Side-chain substitutions in a nanobody against AhpD

The nanobody in this series covered a mostly helical surface of the alkyl hydroperoxide reductase AhpD from Desulfovibrionales. The site took in the target's N-terminal region, a helix near the middle of its sequence and its C-terminal end, mixing exposed hydrophobic side chains with polar and charged ones.

Target sequence: MEPAEKATELFRQMNKNRRDVFKAYQSFTSSIKKGSSIEDKYQSLILIACSILSQCDMCISLHVQNAATHGATKDEIIDAGLLAVAMGGSPRMMYMRHIYEEVDKLFD

Starting nanobody: EVQLVESGGGLVQPGRSLTLSCAASGFTIDDNRSGWYRQAPGKQRELVAAIYKDNIFYADSVKGRFTISRDNAKNSIYLQMNSLRPEDTALYYCAANEDDGIFYYWGQGTQVTVSS

Computed backbone of the complex, before any changes:
């Protein structure tokens, strides 16, 4: 199962058996996004970098898809990940593989 | 209970068109993020098209041929697929959520087969 599919299944399970907790978490993150002075595209690019630094493959896959749906280009997505590598070094560079796998599905 | 129900799949010849429908119940699509994924045999599931507010995304492989639309009165999304190619053969899934984020509602899928 691909990382994005794993995250989707996790959220489906949480929404089903712990809906109040899951909805509270979604409400919290939605409030951060809706009140932000940063446009949706750039929020998504920042979250890609955060995901690389956190070494979270499921987070990387989901935020790459989200960035694309908000109009981010392939190069913007790759460069967002590389900024995290500049901060985190070689261990974070290894997680760039997840970005390349996702962009290959979305872009020619 | 939340449900997404896809319909409109089938067997069609190359160059023909199909319209897929996805009806939602148990939540309101509204301006929330929704979209279509597909999975061909032996391949990974891929995002085909998504809609959020007025923003629409298409994967490059379908751009210019497929059109996603939303009808909030019917609580439904659609995928108009034109100029179908054998490479479009896949199980097509509707996906949605209740915010701008990760899809966590999925349909069962509807099969599209493009063959002579």
């Amino acid at each position: 199962m691909e990382p994005a599919e794993k995250a989707t299944e996790l959220f489906r399970q949480m929404n089903k058996n712990r809906r109040d907790v899951f909805k509270a978490y979604q409400s919290f993150t939605s409030s951060i996004k809706k009140g932000s002075s940063i446009e949706d595209k750039y929020q998504s690019l920042i979250l890609i970098a955060c995901s690389i630094l956190s070494q979270c493959d499921m987070c990387i896959s989901l935020h790459v898809q989200n960035a694309a749906t908000h109009g981010a280009t392939k190069d913007e997505i790759i460069d967002a990940g590389l900024l995290a590598v500049a901060m985190g070094g070689s261990p974070r560079m290894m997680y760039m593989r997840h970005i390349y796998e996702e962009v290959d599905k979305l872009f020619d | 209970e939340v449900q997404l129900v896809e319909s409109g799949g089938g067997l069609v010849q190359p160059g023909r068109s199909l319209t897929l429908s996805c009806a939602a119940s148990g939540f309101t699509i509204d301006d929330n993020r929704s979209g279509w994924y597909r999975q061909a045999p032996g391949k990974q599931r891929e995002l085909v098209a998504a809609i959020y507010k007025d923003n629409i995304f298409y994967a490059d492989s379908v751009k210019g041929r497929f059109t996603i639309s939303r009808d909030n009165a019917k609580n439904s999304i659609y995928l108009q697929m034109n100029s179908l190619r054998p490479e479009d053969t896949a199980l097509y899934y509707c996906a949605a959520n209740e915010d701008d984020g990760i899809f966590y509602y999925w349909g069962q899928g509807t099969q599209v087969t493009v063959s002579s």

Every structure here was predicted, and every statement about binding was inferred from those predictions rather than measured.

In the starting model, CDR1 and CDR2 met the target around T69, CDR3 reached from target F11 and F22 across to H70, and framework residues touched both ends of the target chain. Residues are numbered sequentially along each chain, without an antibody numbering scheme. Each mutant was built from and compared with the parent sequence, meaning the best design up to that point.

1. F57G in CDR2, together with Y105V in CDR3, was predicted to be strongly deleterious. F57 had rested against target A68, T69 and L106, while Y105 only grazed target N15 and R19. The mutant could not be placed reliably on the target. Glycine leaves no side chain to cover that largely nonpolar patch, a plausible cause, although the two substitutions were not separated.

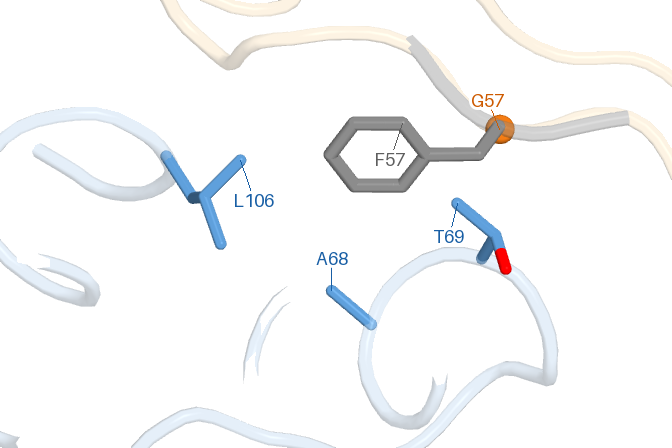
F57G is shown on the parent's pose beside target A68, T69 and L106, with the old side chain gray, the new residue orange and the target residues blue. Only one of the repeated predictions is pictured each time, with dashes for its possible hydrogen bonds; the text follows the consensus of the predictions, so the two can differ.

2. The CDR1 mutant R33Y underperformed the parent sequence in silico. Arginine had formed a hydrogen bond with target T69, and with tyrosine the binding mode became uncertain. A rigid ring may have been less able than a flexible, polar side chain to reach that partner.

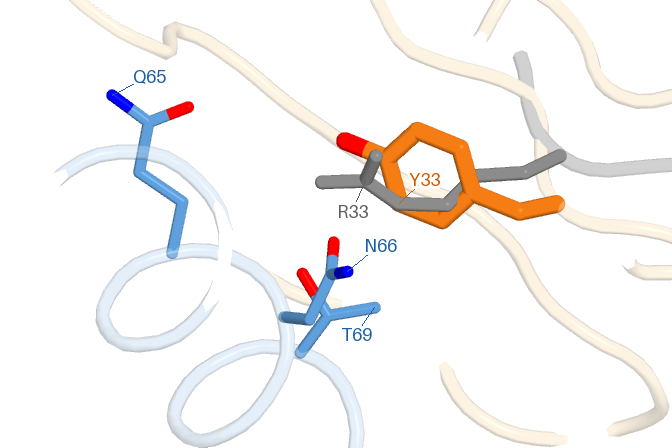
R33Y is shown with target Q65, N66 and T69.

3. F57L, made alone in CDR2, was predicted to diminish binding sharply. The phenylalanine's packing against target A68, T69 and L106 gave way to a complex too uncertain to interpret. Since leucine is also nonpolar, hydrophobicity alone seemed insufficient, and the patch may have needed the broad, flat face of a ring.

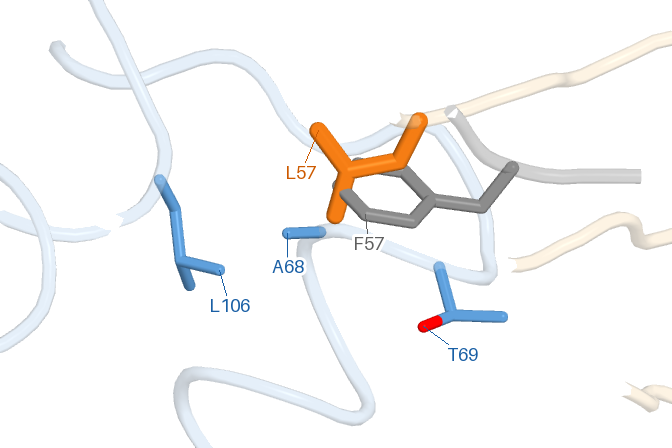
F57L appears beside target A68, T69 and L106.

4. Two CDR3 substitutions, F103Q and Y105K, gave a mutant that underperformed by a wide margin in silico. F103 had only brushed target T8, as Y105 had target N15 and R19, and no dependable pose emerged for the mutant. Such light contacts did not explain so large a loss. One or both rings may have helped to shape the loop.

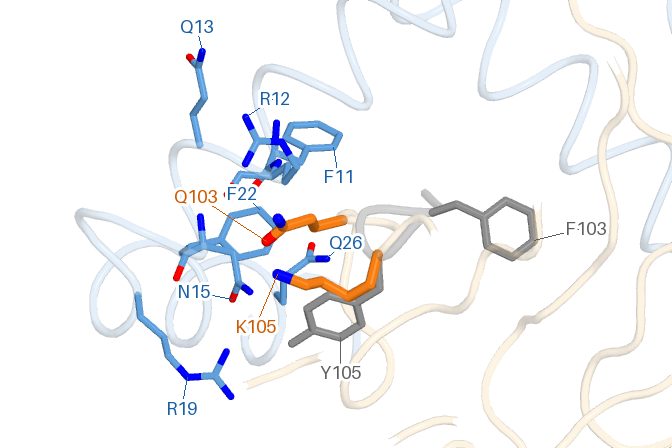
F103Q and Y105K are overlaid on the parent's pose near target F11, N15, R19 and F22.

5. Combining Y52F and N55E in CDR2 was predicted to boost binding. Position 52 lay against target H70 with or without its hydroxyl. N55 had scarcely reached target T69 and H70, whereas the longer glutamate formed a hydrogen bond with H70. That bond may have outweighed the cost of approaching the negative charge of target D40. Framework E46 also gained packing against target K105, and this mutant became the parent sequence.

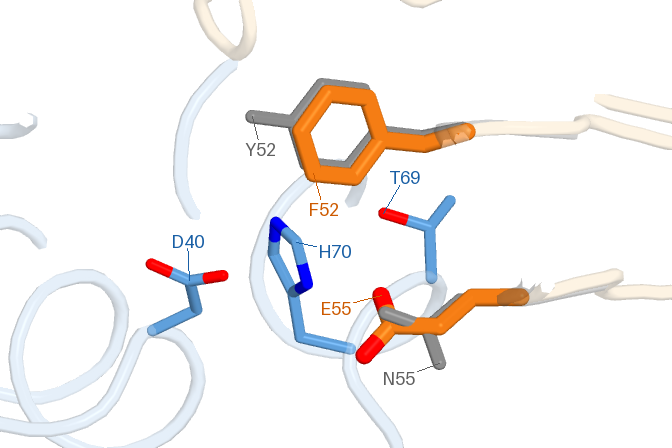
Y52F and N55E are drawn with target D40, T69 and H70.

6. The CDR3 pair D99N and Y104K was predicted to be highly deleterious. In the new parent sequence, D99 sat against target S30, and Y104 against target F11, F22 and Q26. The mutant had no trustworthy pose. Lysine was probably a poor replacement for a ring lying between two phenylalanines, though removing the charge at 99 could also have mattered.

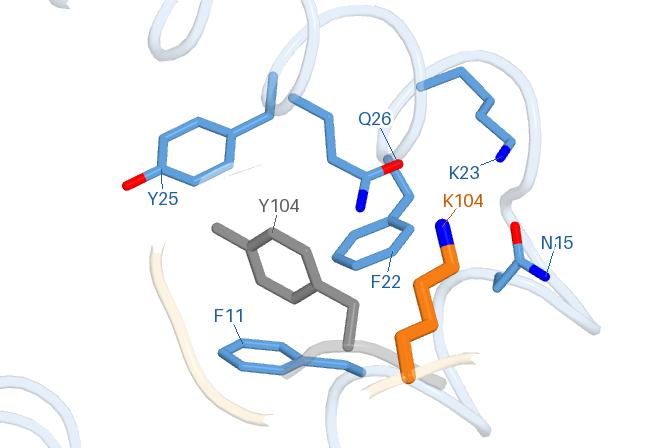
Y104K is shown among target F11, N15, F22, K23 and Q26.

7. With A59R at the end of CDR2, the nanobody underperformed in silico. Alanine had made only glancing contact with target K105 and L106. Arginine added a hydrogen bond to the backbone of target K105 and a salt bridge to target D108. However, framework Q44 lost contacts with target E2 and K105, and R45 its packing on target E5. The attractive local pairing apparently came at the expense of the fit elsewhere.

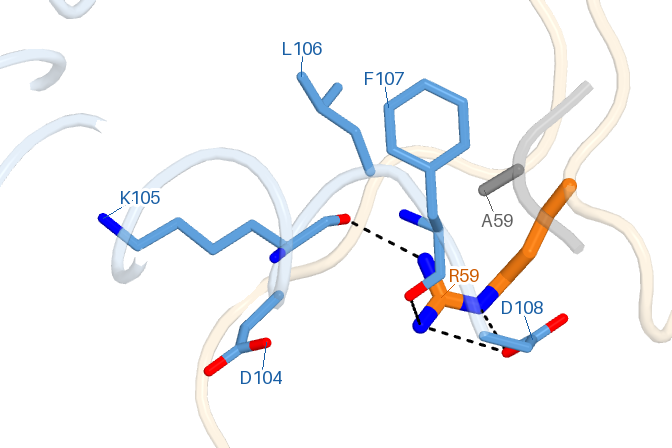
A59R appears alongside target K105, L106, F107 and D108.

8. D100L and Y105N, both in CDR3, were predicted to diminish binding greatly. D100 had formed a hydrogen bond with target H70, despite lying near target D40. In this parent sequence, Y105 leaned on target N15 and F22 and hydrogen-bonded to Q26. The mutant could not be positioned with confidence. Leucine cannot make the bond to histidine and asparagine offers little packing surface, so either change could have been responsible.

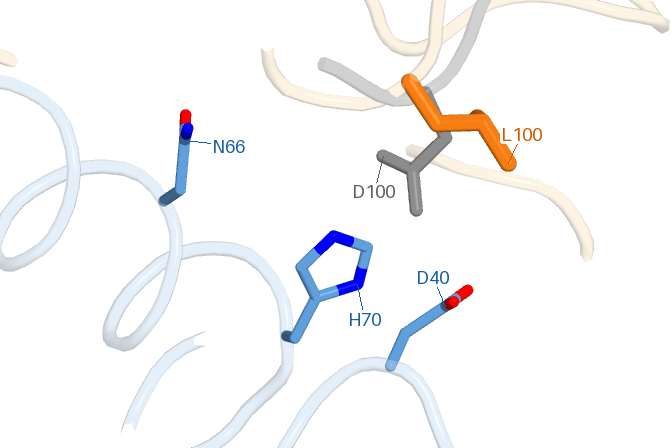
D100L is drawn beside target D40, N66 and H70.

9. Pairing R33Q in CDR1 with D100W in CDR3 was predicted to be deleterious. R33 had packed against and hydrogen-bonded to target N66 and T69, and glutamine kept only the bond to T69. Tryptophan gave up the bond to target H70, instead spreading over target T29, I32, K33, L47 and H63 and bonding to Q43. Framework contacts with target Q65 and K105 were also lost, and the new packing seemingly did not repay these losses.

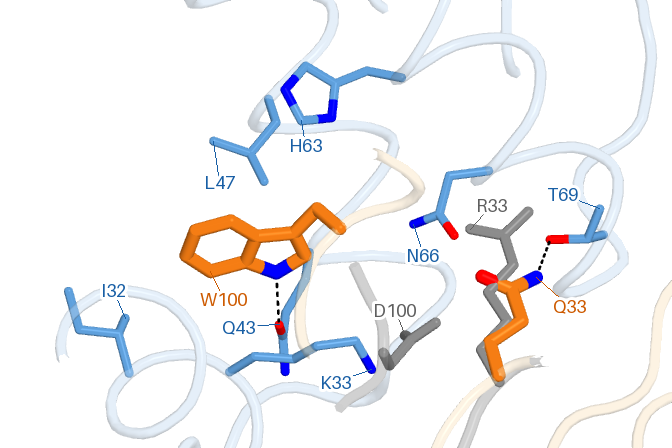
D100W and R33Q are shown near target I32, K33, Q43, H63, N66 and T69, with the parent laid onto the mutant's pose.

10. A mutant carrying N97H and Y105T in CDR3 heavily underperformed the parent sequence in silico. N97 had been at the fringe of target Q26, while Y105 engaged target N15, F22 and Q26. The new contacts could not be read reliably. Every mutant lacking Y105 had fared badly, which suggested that the tyrosine mattered, but each had carried a second substitution.

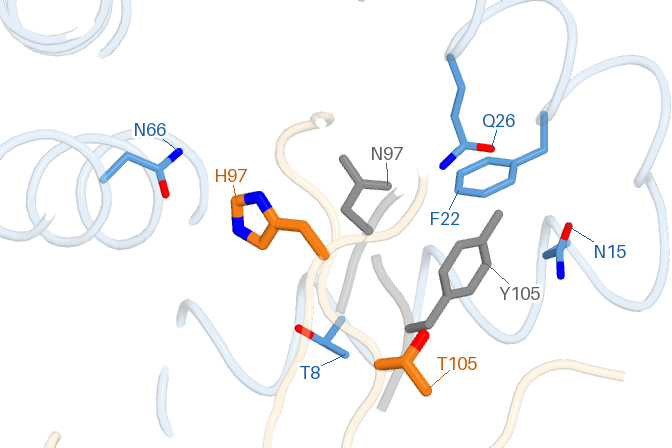
Y105T and N97H appear with target N15, F22, Q26 and N66.

11. N97S in CDR3 was predicted to be neutral. The faint contact of asparagine with target Q26 disappeared, and serine found no steady partner. Elsewhere, binder R45 gained a hydrogen bond to the backbone of target A4, and I102 reached target H63, without a clear overall effect. The asparagine seemed to contribute little, and the parent sequence was retained.

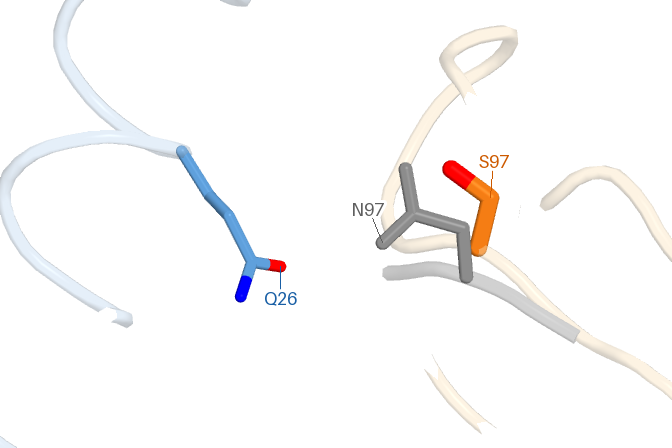
N97S is shown next to target Q26.

12. The CDR2 reversion E55N was predicted to diminish binding. The hydrogen bond to target H70 was replaced by marginal contact with T69 and H70, and framework Y37 and E46 lost their packing on target Q65 and K105, respectively. Because F52 stayed in place, this mutant isolated position 55: the predictions preferred glutamate even with target D40 nearby, probably for its longer reach.

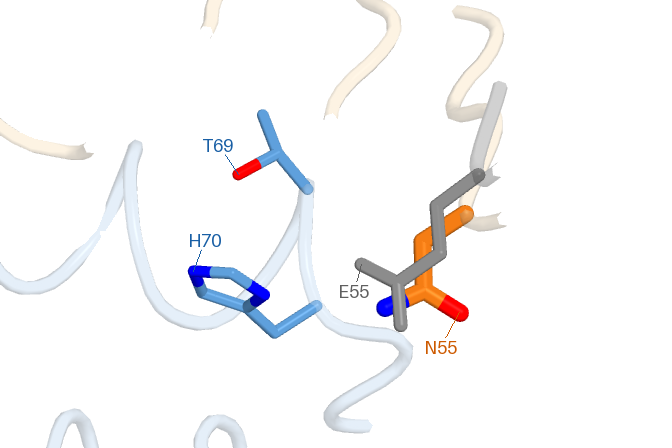
E55N is drawn with target T69 and H70.

13. Together, F52Y in CDR2 and G101S in CDR3 were predicted to be severely deleterious. The ring at 52 stayed against target H70, and position 101 went from skimming target K33 and N66 to skimming T29 and K33. These small changes did not account for the result. Glycine permits backbone angles that are costly for serine, so loop strain was one possibility.

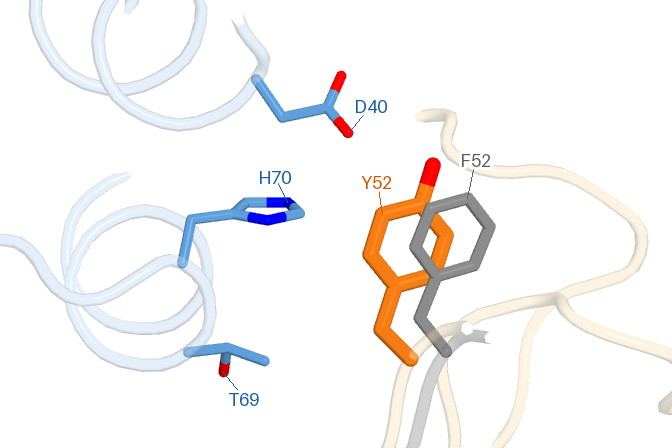
F52Y appears near target D40, T69 and H70.

14. On its own, Y104R in CDR3 underperformed in silico. Tyrosine had covered target F11, F22 and Q26, whereas arginine hydrogen-bonded to target Q65 and N66 and, through its backbone, to T8. Binder F103 took over the packing on the two phenylalanines, but framework D60 lost its backbone bond to target L106 and its contact with F107. As with the earlier lysine, a positive side chain seemed less suited to this position than a ring.

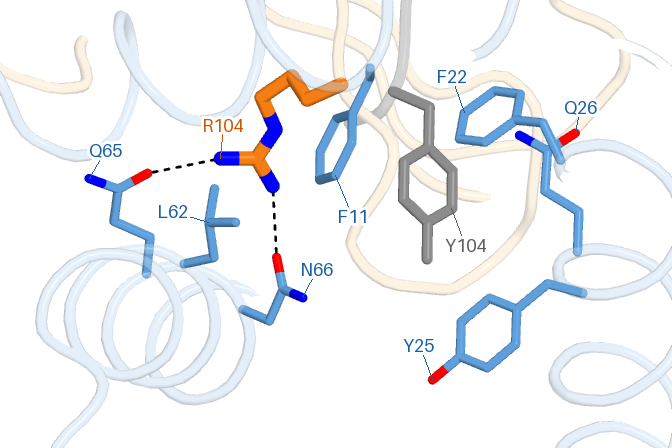
Y104R is shown with target F11, F22, Q26, Q65 and N66.

15. The mutant with I29F in CDR1 and F52Y in CDR2 outperformed the parent sequence in silico. Neither residue at 29 touched the target steadily, and both rings at 52 lay on target H70, so direct contacts left the gain unexplained. Elsewhere, binder D99 gained a salt bridge to target K34 and Y104 engaged target N15 and K23, while Y37 lost packing on target Q65. F29 may have adjusted the loops indirectly. The tolerance of Y52 here also cast suspicion on G101S in mutant 13. Both I29F and F52Y were carried forward.

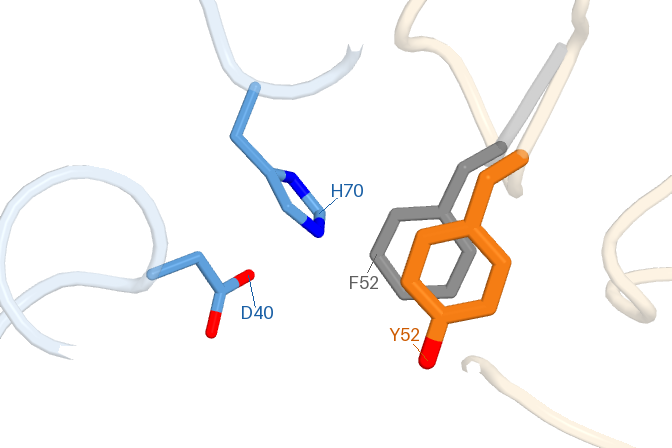
F52Y is drawn beside target D40 and H70.

16. For F57I in CDR2, the prediction was a large drop in binding. Phenylalanine had still covered target A68, T69 and L106, and the isoleucine mutant yielded no convincing arrangement. The parallel with leucine strengthened the inference that a branched aliphatic side chain could not stand in for the ring.

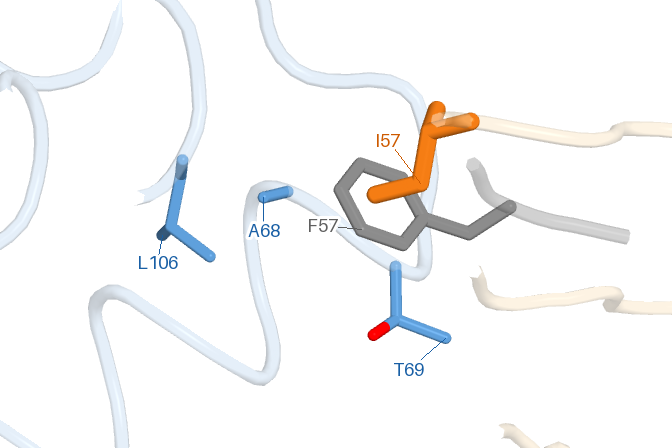
F57I appears with target A68, T69 and L106.

17. The single CDR3 substitution I102F was predicted to be beneficial. Isoleucine had touched target F11 and L62, and phenylalanine kept both while extending to H63 and N66. The larger ring probably filled this space between helices more completely. Binder R45 and Y104 also gained hydrogen bonds to target T8 and Q26, respectively. This mutant became the parent sequence.

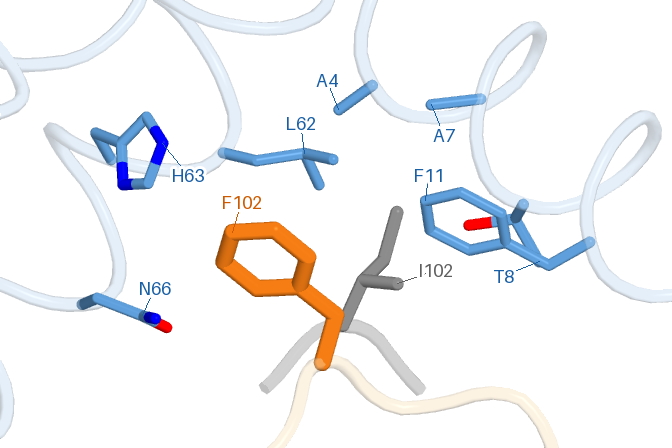
I102F is shown among target F11, L62, H63 and N66.

18. F57W in CDR2 with F102V in CDR3 was predicted to diminish binding markedly. Tryptophan preserved the packing on target A68, T69 and L106 and added a hydrogen bond to the A68 backbone. Valine held target F11 and L62 but fell short of H63 and N66. Framework R45, E46 and L47 lost contacts with target T8, K105 and L106, respectively. Underfilling at 102, extra bulk at 57, or both could have caused the decline.

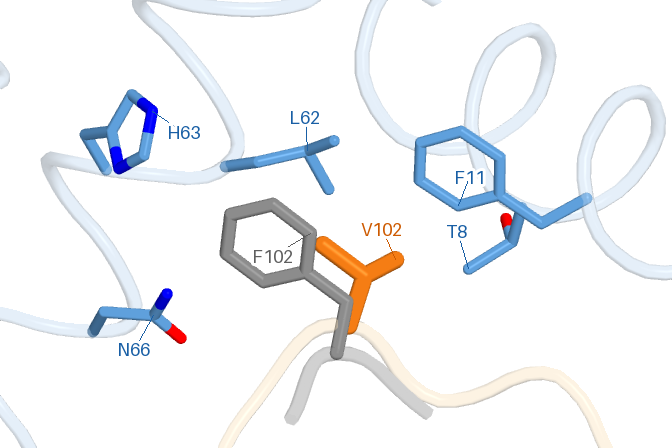
F102V is drawn with target F11, L62, H63 and N66.

The best design overall was mutant 17, which differed from the start by I29F, N55E and I102F. It far outperformed the starting nanobody in silico, and its interface was predicted with confidence.

Final nanobody: EVQLVESGGGLVQPGRSLTLSCAASGFTFDDNRSGWYRQAPGKQRELVAAIYKDEIFYADSVKGRFTISRDNAKNSIYLQMNSLRPEDTALYYCAANEDDGFFYYWGQGTQVTVSS

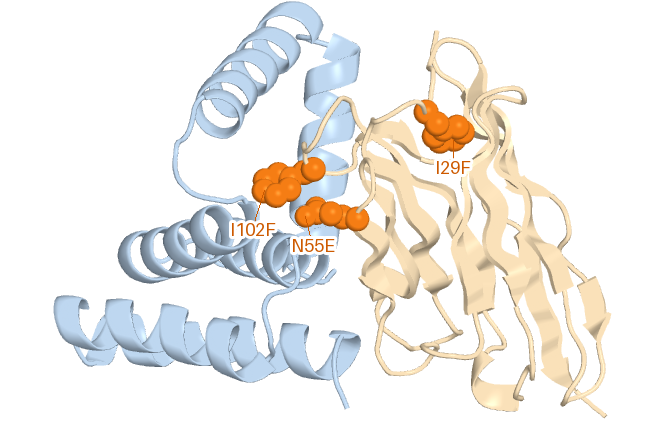
The whole final complex is shown with the target pale blue, the nanobody pale orange and the side chains that differ from the start as orange spheres.

Against this surface of AhpD, the predictions favored aromatic side chains on the hydrophobic patches. The clearest preferences were phenylalanine at binder position 57, over target A68, T69 and L106; phenylalanine at 102, against target F11, L62, H63 and N66; and tyrosine at 104, on target F11 and F22 with hydrogen bonds to K23 and Q26.

Around these rings, they favored polar side chains with enough reach: arginine at 33 for target N66 and T69, and glutamate at 55 for target H70, which binder Y52 and D100 also contacted. The framework belonged to the interface too, with binder residues 44 to 47 and D60 holding the ends of the target chain. F29, D99, D100, G101, F103 and Y105 looked worth keeping, though the evidence came only from paired substitutions, while position 97 accepted serine.

The predictions disfavored aliphatic residues at 57, positive charge at 104, tyrosine at 33 and arginine at 59. More broadly, bulky substitutions that won new local contacts fared poorly when the mutant also lost framework contacts with the ends of the target chain.